Mutations in a nanobody designed against a MoaD/ThiS family protein

The nanobody covered a largely hydrophobic patch of strands on a MoaD/ThiS family protein from Alphaproteobacteria, together with the edge of a helix and parts of both terminal tails. All structures and effects on binding described here were a computational model's presumably reasonable guesses, and none was measured.

Target sequence: MPEQAVAPHPNPLPMLERGTGKGNGSPMAHVTLIGNLRQFTGGVTELDIEAANVRQLFVRLGEKHPALAPHLEKGLAVAIDGQIYQDALLQQIGSDSEVHILPQIAGG

Starting nanobody sequence: QVQLVESGGGSVQAGGSLRLSCAASGYVDSIDGIAWFRQAPGKGDERVAVIRRSDGATNYADSVKGRFTISQDNAKNTVYLQMNSLKPEDTALYYCASYLEIEGIEFYQNWGQGTQVTVSS

Co-folded model of the target and the binder:
Amino acid sequence: MPEQAVAPHPNPLPMLERGTGKGNGSPMAHVTLIGNLRQFTGGVTELDIEAANVRQLFVRLGEKHPALAPHLEKGLAVAIDGQIYQDALLQQIGSDSEVHILPQIAGG
Amino acid sequence: QVQLVESGGGSVQAGGSLRLSCAASGYVDSIDGIAWFRQAPGKGDERVAVIRRSDGATNYADSVKGRFTISQDNAKNTVYLQMNSLKPEDTALYYCASYLEIEGIEFYQNWGQGTQVTVSS
Repeated sequence: MPEQAVAPHPNPLPMLERGTGKGNGSPMAHVTLIGNLRQFTGGVTELDIEAANVRQLFVRLGEKHPALAPHLEKGLAVAIDGQIYQDALLQQIGSDSEVHILPQIAGG
Repeated sequence: QVQLVESGGGSVQAGGSLRLSCAASGYVDSIDGIAWFRQAPGKGDERVAVIRRSDGATNYADSVKGRFTISQDNAKNTVYLQMNSLKPEDTALYYCASYLEIEGIEFYQNWGQGTQVTVSS
């Protein structure tokens, strides 16, 4: 059986439902790039990014790896602690959350 | 797009049994598997059982091993949770979720609304 990344959200949520990410200052997200996204970072697969939400994460990730930025702007899905969020730029990221950046996935 | 609808919840006395159903519709071939979660009052979520659609492989939380059985009927796009020897501590909202498996990791995308199970002594 595959590994469960982290315990999921307690209730079914709409795409725009906010979580409570809190950290004085800047929560640190532990980011993993999945699949072919690694080719846009020269092979870097894991990095730590200070970000309070998905929008901030994408901006900072693209600043660090400019070749990745156009793909982030197209609206990649992210998994935050195992739960997939699509088109949810305001979704909050908790302190020490595990964040996976997913290549484009079919919507259904 | 995949929609998940649970059914089969209810009230039962300790020692009893219930069978929950998770019916999947929409683009069901896009999912890699289904898991059952529960949320007891005042507690966090627990994944109680998971099944991979392609080969039927399963895993269970220690709290339910030997008592709960997850199964699937892919012709009906339905996953079941057979719950035997129920205890009051099994009282919870039970809900299913579908996952995508990417590089050996489960990522949960679609969530059902849940069905309540209440076990009284």

Residues were numbered sequentially along each chain, not by an antibody scheme. Each mutant was made from, and compared with, the working design, meaning the best design up to that point.

The Gly104 to Leu mutant, in CDR3, looked like a step backward in the prediction. The glycine backbone had hydrogen-bonded to that of target Glu3, whereas leucine found no lasting partner. The nanobody shifted and lost contacts with target Met1 and Pro2, suggesting that the loop needed glycine's small size or flexibility.

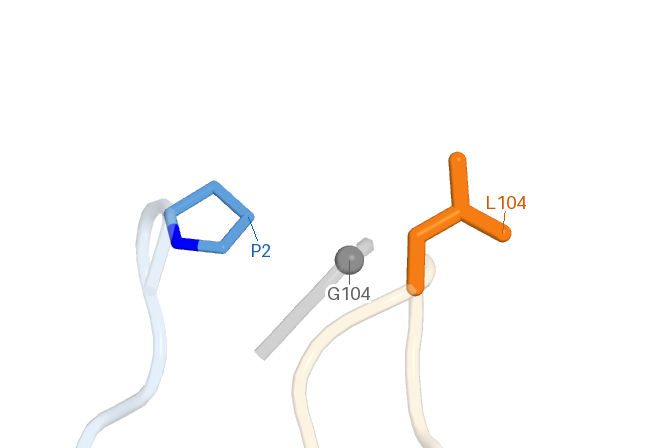
Gly104 to Leu near target Pro2, with the old residue in gray, the new in orange and the target in blue. The close-ups each come from a single predicted structure, whose polar contacts are dashed; the text counts only contacts that most of the models share.

The variant combining Ser54 to Ile in CDR2 with Gln109 to Arg in CDR3 showed improved predicted binding and became the working design. Position 54 made no consistent contact in either form. Gln109 had rested on target Ile84, and the longer arginine also reached target Ile105 and Gly108 and hydrogen-bonded to the backbone of target Ala106 and Gly107. Arginine was thus the likelier contributor, although the mutations were not separated.

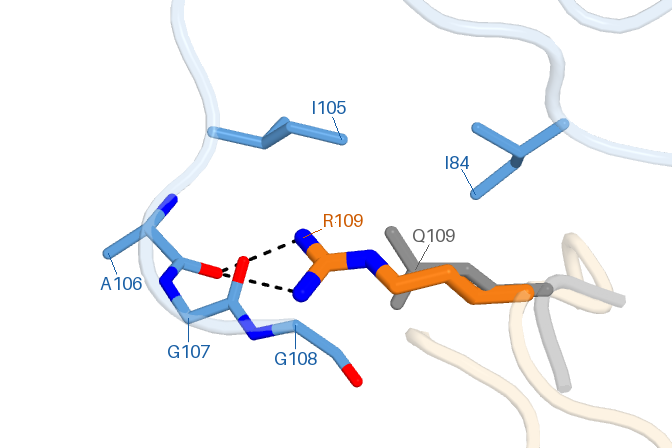
Gln109 to Arg with target Ile84 and Ile105 through Gly108.

Tyr108 to Thr in CDR3 left the nanobody a stronger predicted binder and was carried forward. Threonine kept the backbone pairing with target Gly82 and Ile84, touched target Ala7, and added hydrogen bonds to target Gly82 and Gln83. Binder Arg109 also gained bonds to target Gln83 and Gln86. A short, strand-favoring residue with a hydroxyl near the backbone plausibly suited this strand edge.

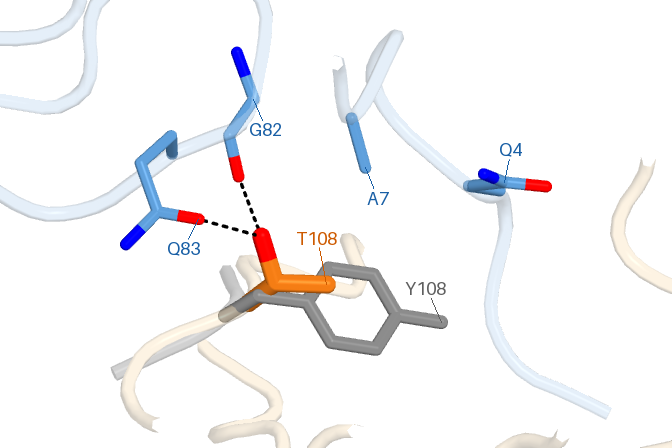
Tyr108 to Thr with target Gln4, Ala7, Gly82 and Gln83.

Once Glu106 to Asn was introduced in CDR3, computed affinity was about the same, and the mutation was not kept. Both residues lay against target Pro2 and Gln4 and paired with the backbone of target Glu3 and Ala5, so the negative charge seemed dispensable.

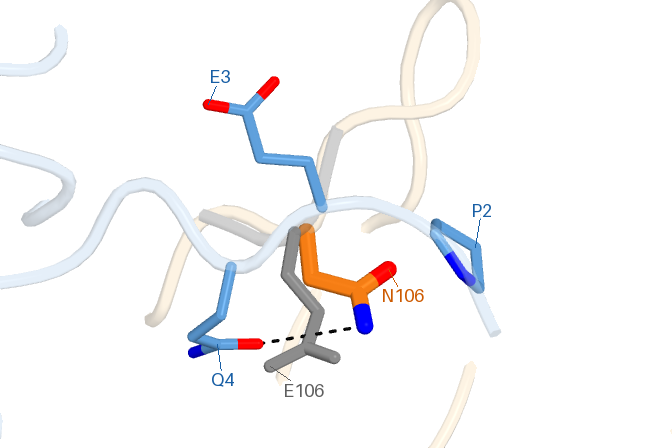
Glu106 to Asn with target Pro2, Glu3 and Gln4.

The mutant pairing Asn59 to Asp in CDR2 with Leu100 to Arg in CDR3 looked like a large step backward in the model. Position 59 lost target Met1, and position 100 kept target Ile84 but lost target Ile105. Contacts with target Pro2 and Gln4 disappeared elsewhere. Placing a charge against hydrophobic isoleucines may have been costly, but either mutation could have been responsible.

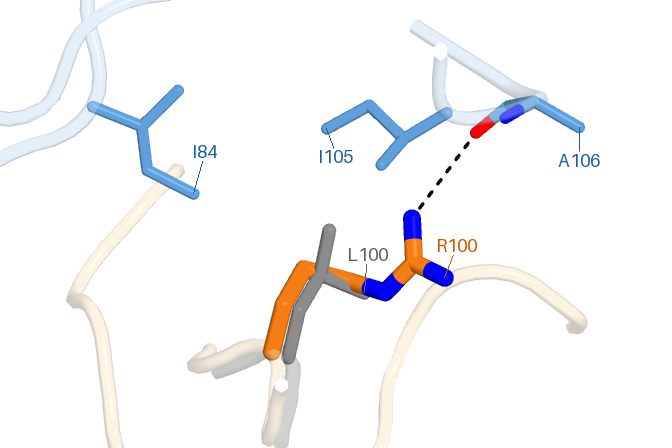
Leu100 to Arg with target Ile84, Ile105 and Ala106.

The Ser30 to Gln variant, in CDR1, showed essentially unchanged predicted binding and was set aside. Serine had grazed target Ala106 and Gly107, and glutamine settled against that alanine. The nanobody also moved and gave up contacts with target Pro2 and Gln4, perhaps cancelling any gain.

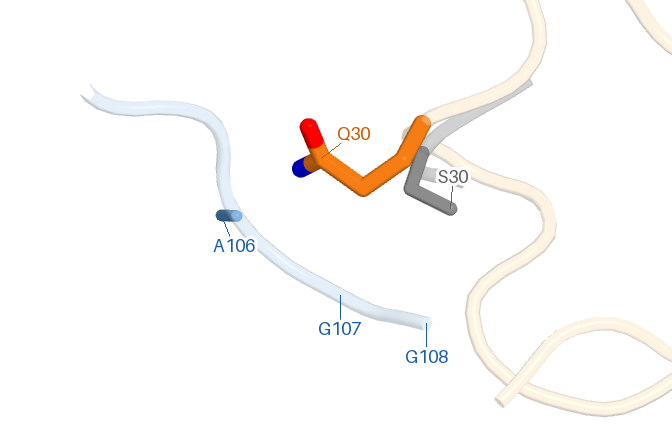
Ser30 to Gln with target Ala106, Gly107 and Gly108.

Leu100 to Trp with Asn110 to Asp, both in CDR3, left a much weaker predicted binder. Tryptophan still lay on target Ile84 and Ile105, and position 110 had no stable contact before or after. Binder Tyr27 gained contact with target Gly108, while binder Arg47 lost its hydrogen bond to target Gln4. These modest changes did not explain so large a decline.

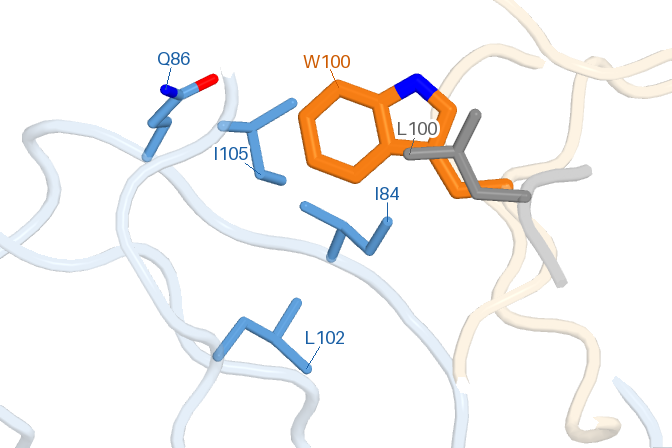
Leu100 to Trp with target Ile84, Gln86, Leu102 and Ile105.

With Arg109 to His in CDR3, expected affinity was lower. Histidine retained the contacts with target Gln83 and Ile84 but lost those with target Gln86, Ile105, Ala106 and Gly107. This supported a role for arginine's reach and its hydrogen-bond donors.

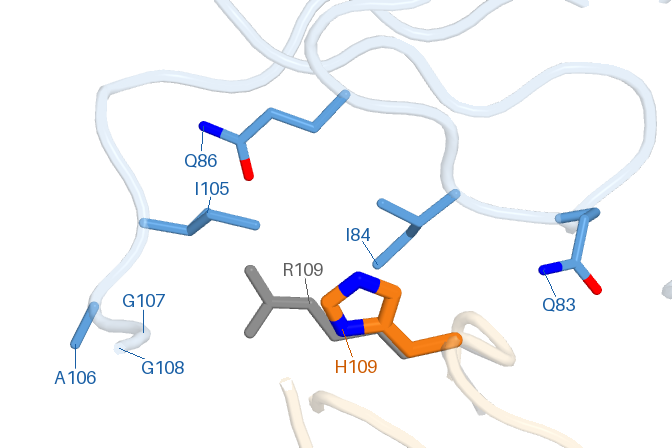
Arg109 to His with target Gln83, Ile84, Gln86 and Ile105 through Gly108.

The CDR3 mutant carrying Gly104 to Tyr and Thr108 to Asp looked far worse in the prediction. It could not be placed reliably on the target, so its contacts were unknown. Tyrosine may have distorted the loop near target Glu3, or aspartate may have upset the pairing with target Gly82 and Ile84.

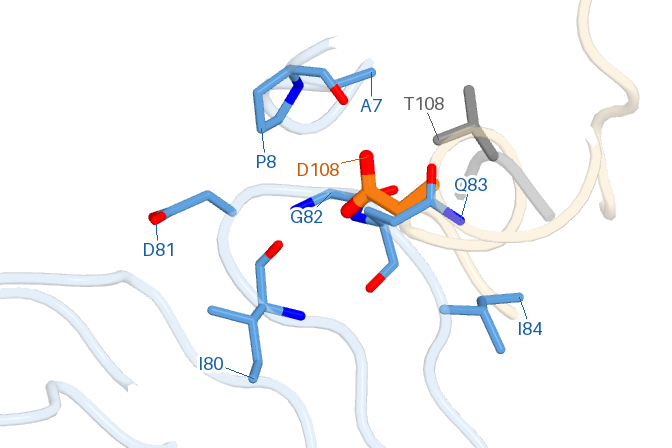
Thr108 to Asp, laid onto the working design's pose, with target Ala7, Pro8 and Ile80 through Ile84.

The variant with Tyr99 to Arg and Gly104 to Pro, both in CDR3, showed greatly reduced predicted binding and gave no trustworthy complex. Tyr99 had lacked a steady partner in the working design, whereas Gly104 had bonded to target Glu3. Proline restricts the backbone and has no amide hydrogen, which made it a plausible but unproven cause.

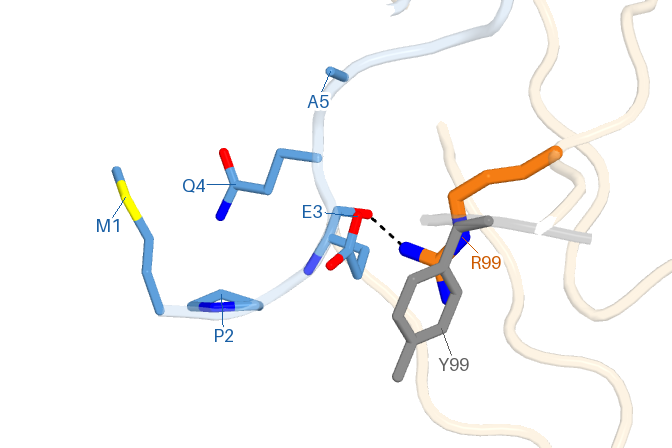
Tyr99 to Arg with target Met1 through Ala5.

Ser30 to Asn in CDR1 with Leu100 to Tyr in CDR3 left the nanobody a weaker binder in the model. Asparagine only brushed target Ala106, and tyrosine held target Ile84 but not target Ile105. Contacts with target Glu3 and Gln4 were lost elsewhere. Leucine may have fitted the isoleucines better than a flat ring, although its effect was not isolated.

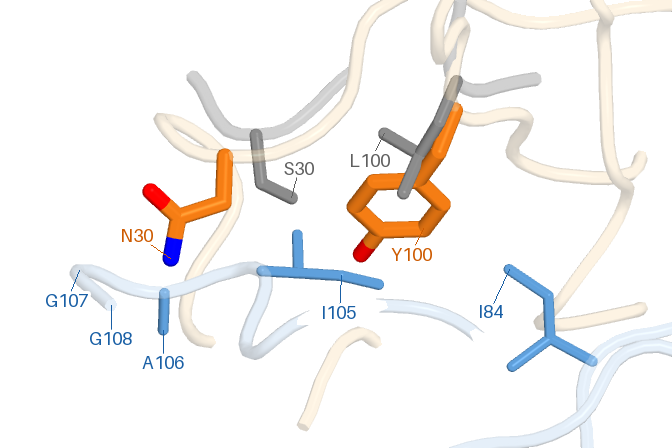
Leu100 to Tyr and Ser30 to Asn with target Ile84 and Ile105 through Gly108.

Once Val50 to Pro was placed in CDR2, predicted affinity was about unchanged, and the working design stood. Valine had made only a glancing contact with target Met1, and its loss appeared to matter little.

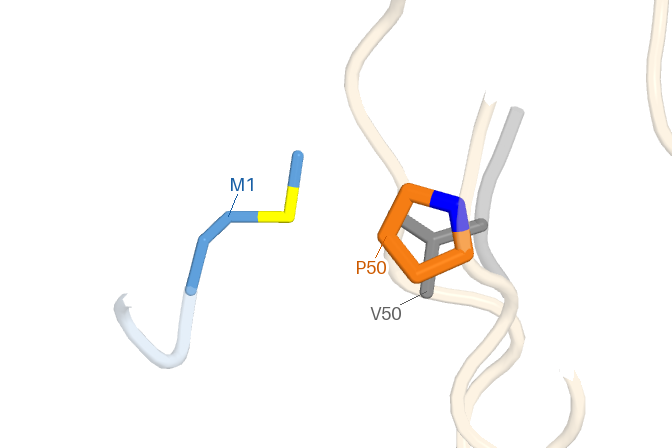
Val50 to Pro with target Met1.

The Phe107 to Trp mutant, in CDR3, looked like a major setback in the prediction, with no dependable bound position. Phenylalanine had nestled among target Ala5, Ala79, Gly82, Ile84, His100 and Leu102. Since tryptophan is also aromatic, the likely difficulty was fitting its larger ring into this site.

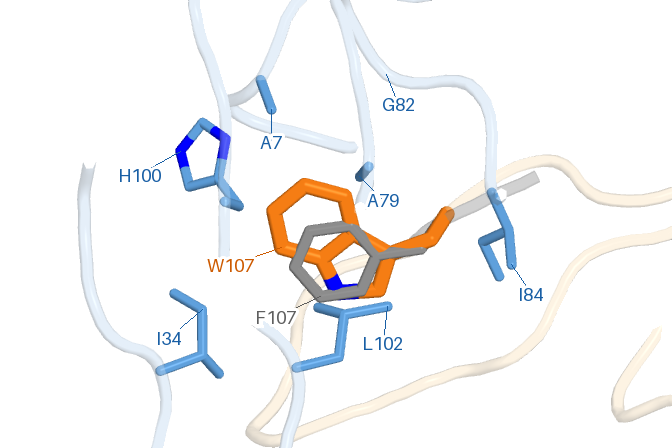
Phe107 to Trp with target Ala79, Gly82, Ile84, His100 and Leu102.

The CDR3 variant combining Ile102 to Phe with Glu106 to Leu showed improved predicted binding and became the working design. Isoleucine had contacted only target Leu102, whereas phenylalanine also covered target Ile34, Pro103 and Ile105. Leu106 gave up the backbone pairing with the target's N-terminal tail and merely skimmed target Glu3 and Gly82. Other tail contacts went too, including the bond from binder Gly104, while binder Thr108 gained a backbone bond to target Gln83. Broader hydrophobic packing may have outweighed these losses, but neither mutation was tested alone.

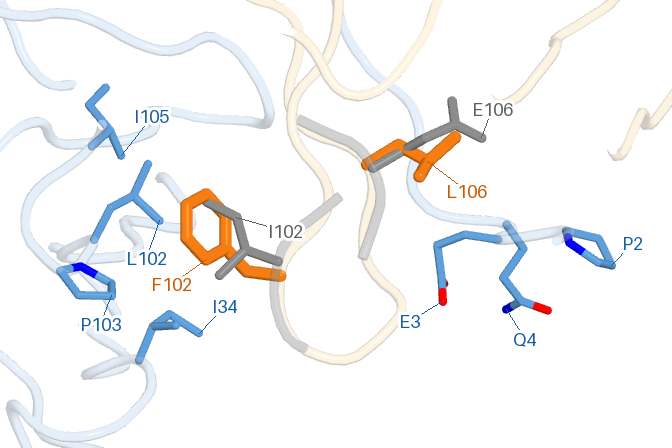
Ile102 to Phe and Glu106 to Leu with target Pro2 through Gln4, Ile34, Leu102, Pro103 and Ile105.

Phe102 to Glu with Ile105 to Leu, both in CDR3, left a far weaker predicted binder. Glutamate scarcely reached the hydrophobic residues that phenylalanine had covered, and binder Trp111 lost contact with target His9. Binder position 105 lightly touched target His100 in both forms, so a charge on a nonpolar patch was the likelier explanation.

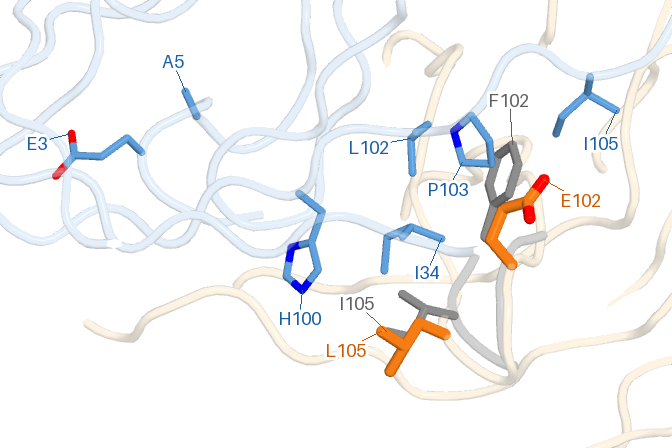
Phe102 to Glu and Ile105 to Leu with target Ile34, His100, Leu102, Pro103 and Ile105.

Once Ala57 to Val in CDR2 and Phe107 to Arg in CDR3 were in the sequence, computed affinity was much lower and no credible complex emerged. Alanine had only grazed target Met1. The decline more probably came from putting a charged side chain in the largely nonpolar site around target Ala79, Ile84 and Leu102.

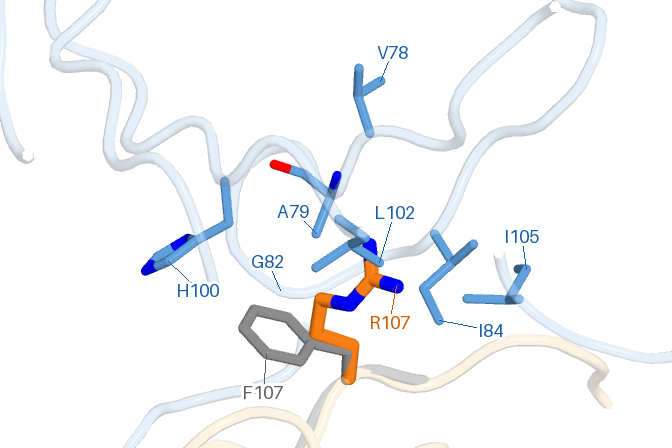
Phe107 to Arg, laid onto the working design's pose, with target Ala79, Gly82, Ile84, His100 and Leu102.

The CDR3 mutant with Glu103 to Val and Gly104 to Leu looked like a large step backward in the model, which could not settle on its placement. Glu103 had rested on target Ile34, bonded to the backbone of target Gly35 and formed a salt bridge with target Arg38. Valine's side chain could supply neither polar interaction, but leucine at 104 had already been unfavorable alone and may have shared the blame.

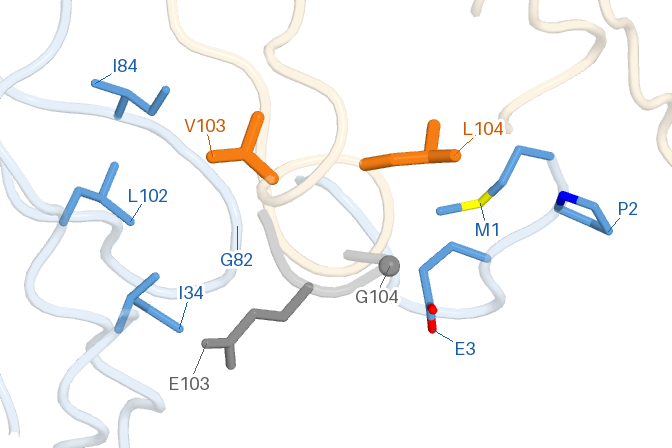
Glu103 to Val and Gly104 to Leu, laid onto the working design's pose, with target Met1 through Glu3, Ile34, Ile84 and Leu102.

The best design overall carried Ser54 to Ile, Ile102 to Phe, Glu106 to Leu, Tyr108 to Thr and Gln109 to Arg. It was predicted to bind far better than the starting nanobody, and its interface was modelled with confidence.

Final nanobody sequence: QVQLVESGGGSVQAGGSLRLSCAASGYVDSIDGIAWFRQAPGKGDERVAVIRRIDGATNYADSVKGRFTISQDNAKNTVYLQMNSLKPEDTALYYCASYLEFEGILFTRNWGQGTQVTVSS

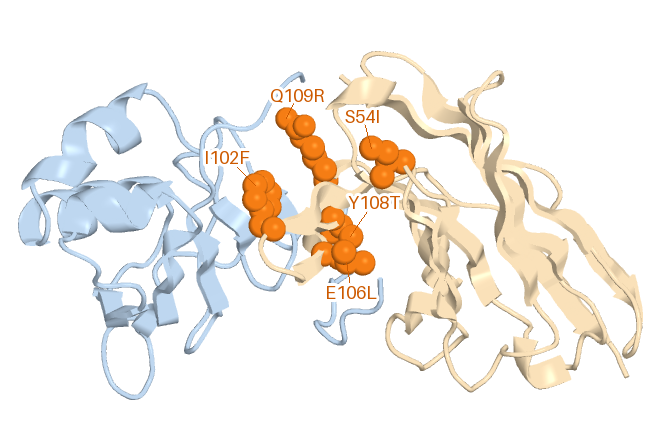
The final complex, with the target in pale blue, the nanobody in pale orange and side chains differing from the start as orange spheres.

The predictions favored an interface carried by CDR3, with hydrophobic side chains on the target's strands and polar ones around them. Binder Phe107 filled the site around target Ala79 and His100, binder Phe102 covered target Ile34 and Leu102, and binder Leu100 lay on target Ile84 and Ile105. Around these, the favored residues were an acid at 103 facing target Arg38, a small hydroxyl-bearing residue at 108 along the strand edge, and a long hydrogen-bond donor at 109 reaching target Gln86. Framework Trp111, never varied, lay against target Pro8 through Pro10 and Gln83. Glycine was preferred at binder position 104, presumably for loop shape, since its hydrogen bond was absent from the best design. Binder positions 30, 50 and 106 each tolerated a substitution. The predictions argued against a larger ring at 107, histidine at 109 and replacing the glycine at 104 and, on the less certain evidence of paired mutations, against charge at 100, 102 or 107 and aromatic bulk at 100.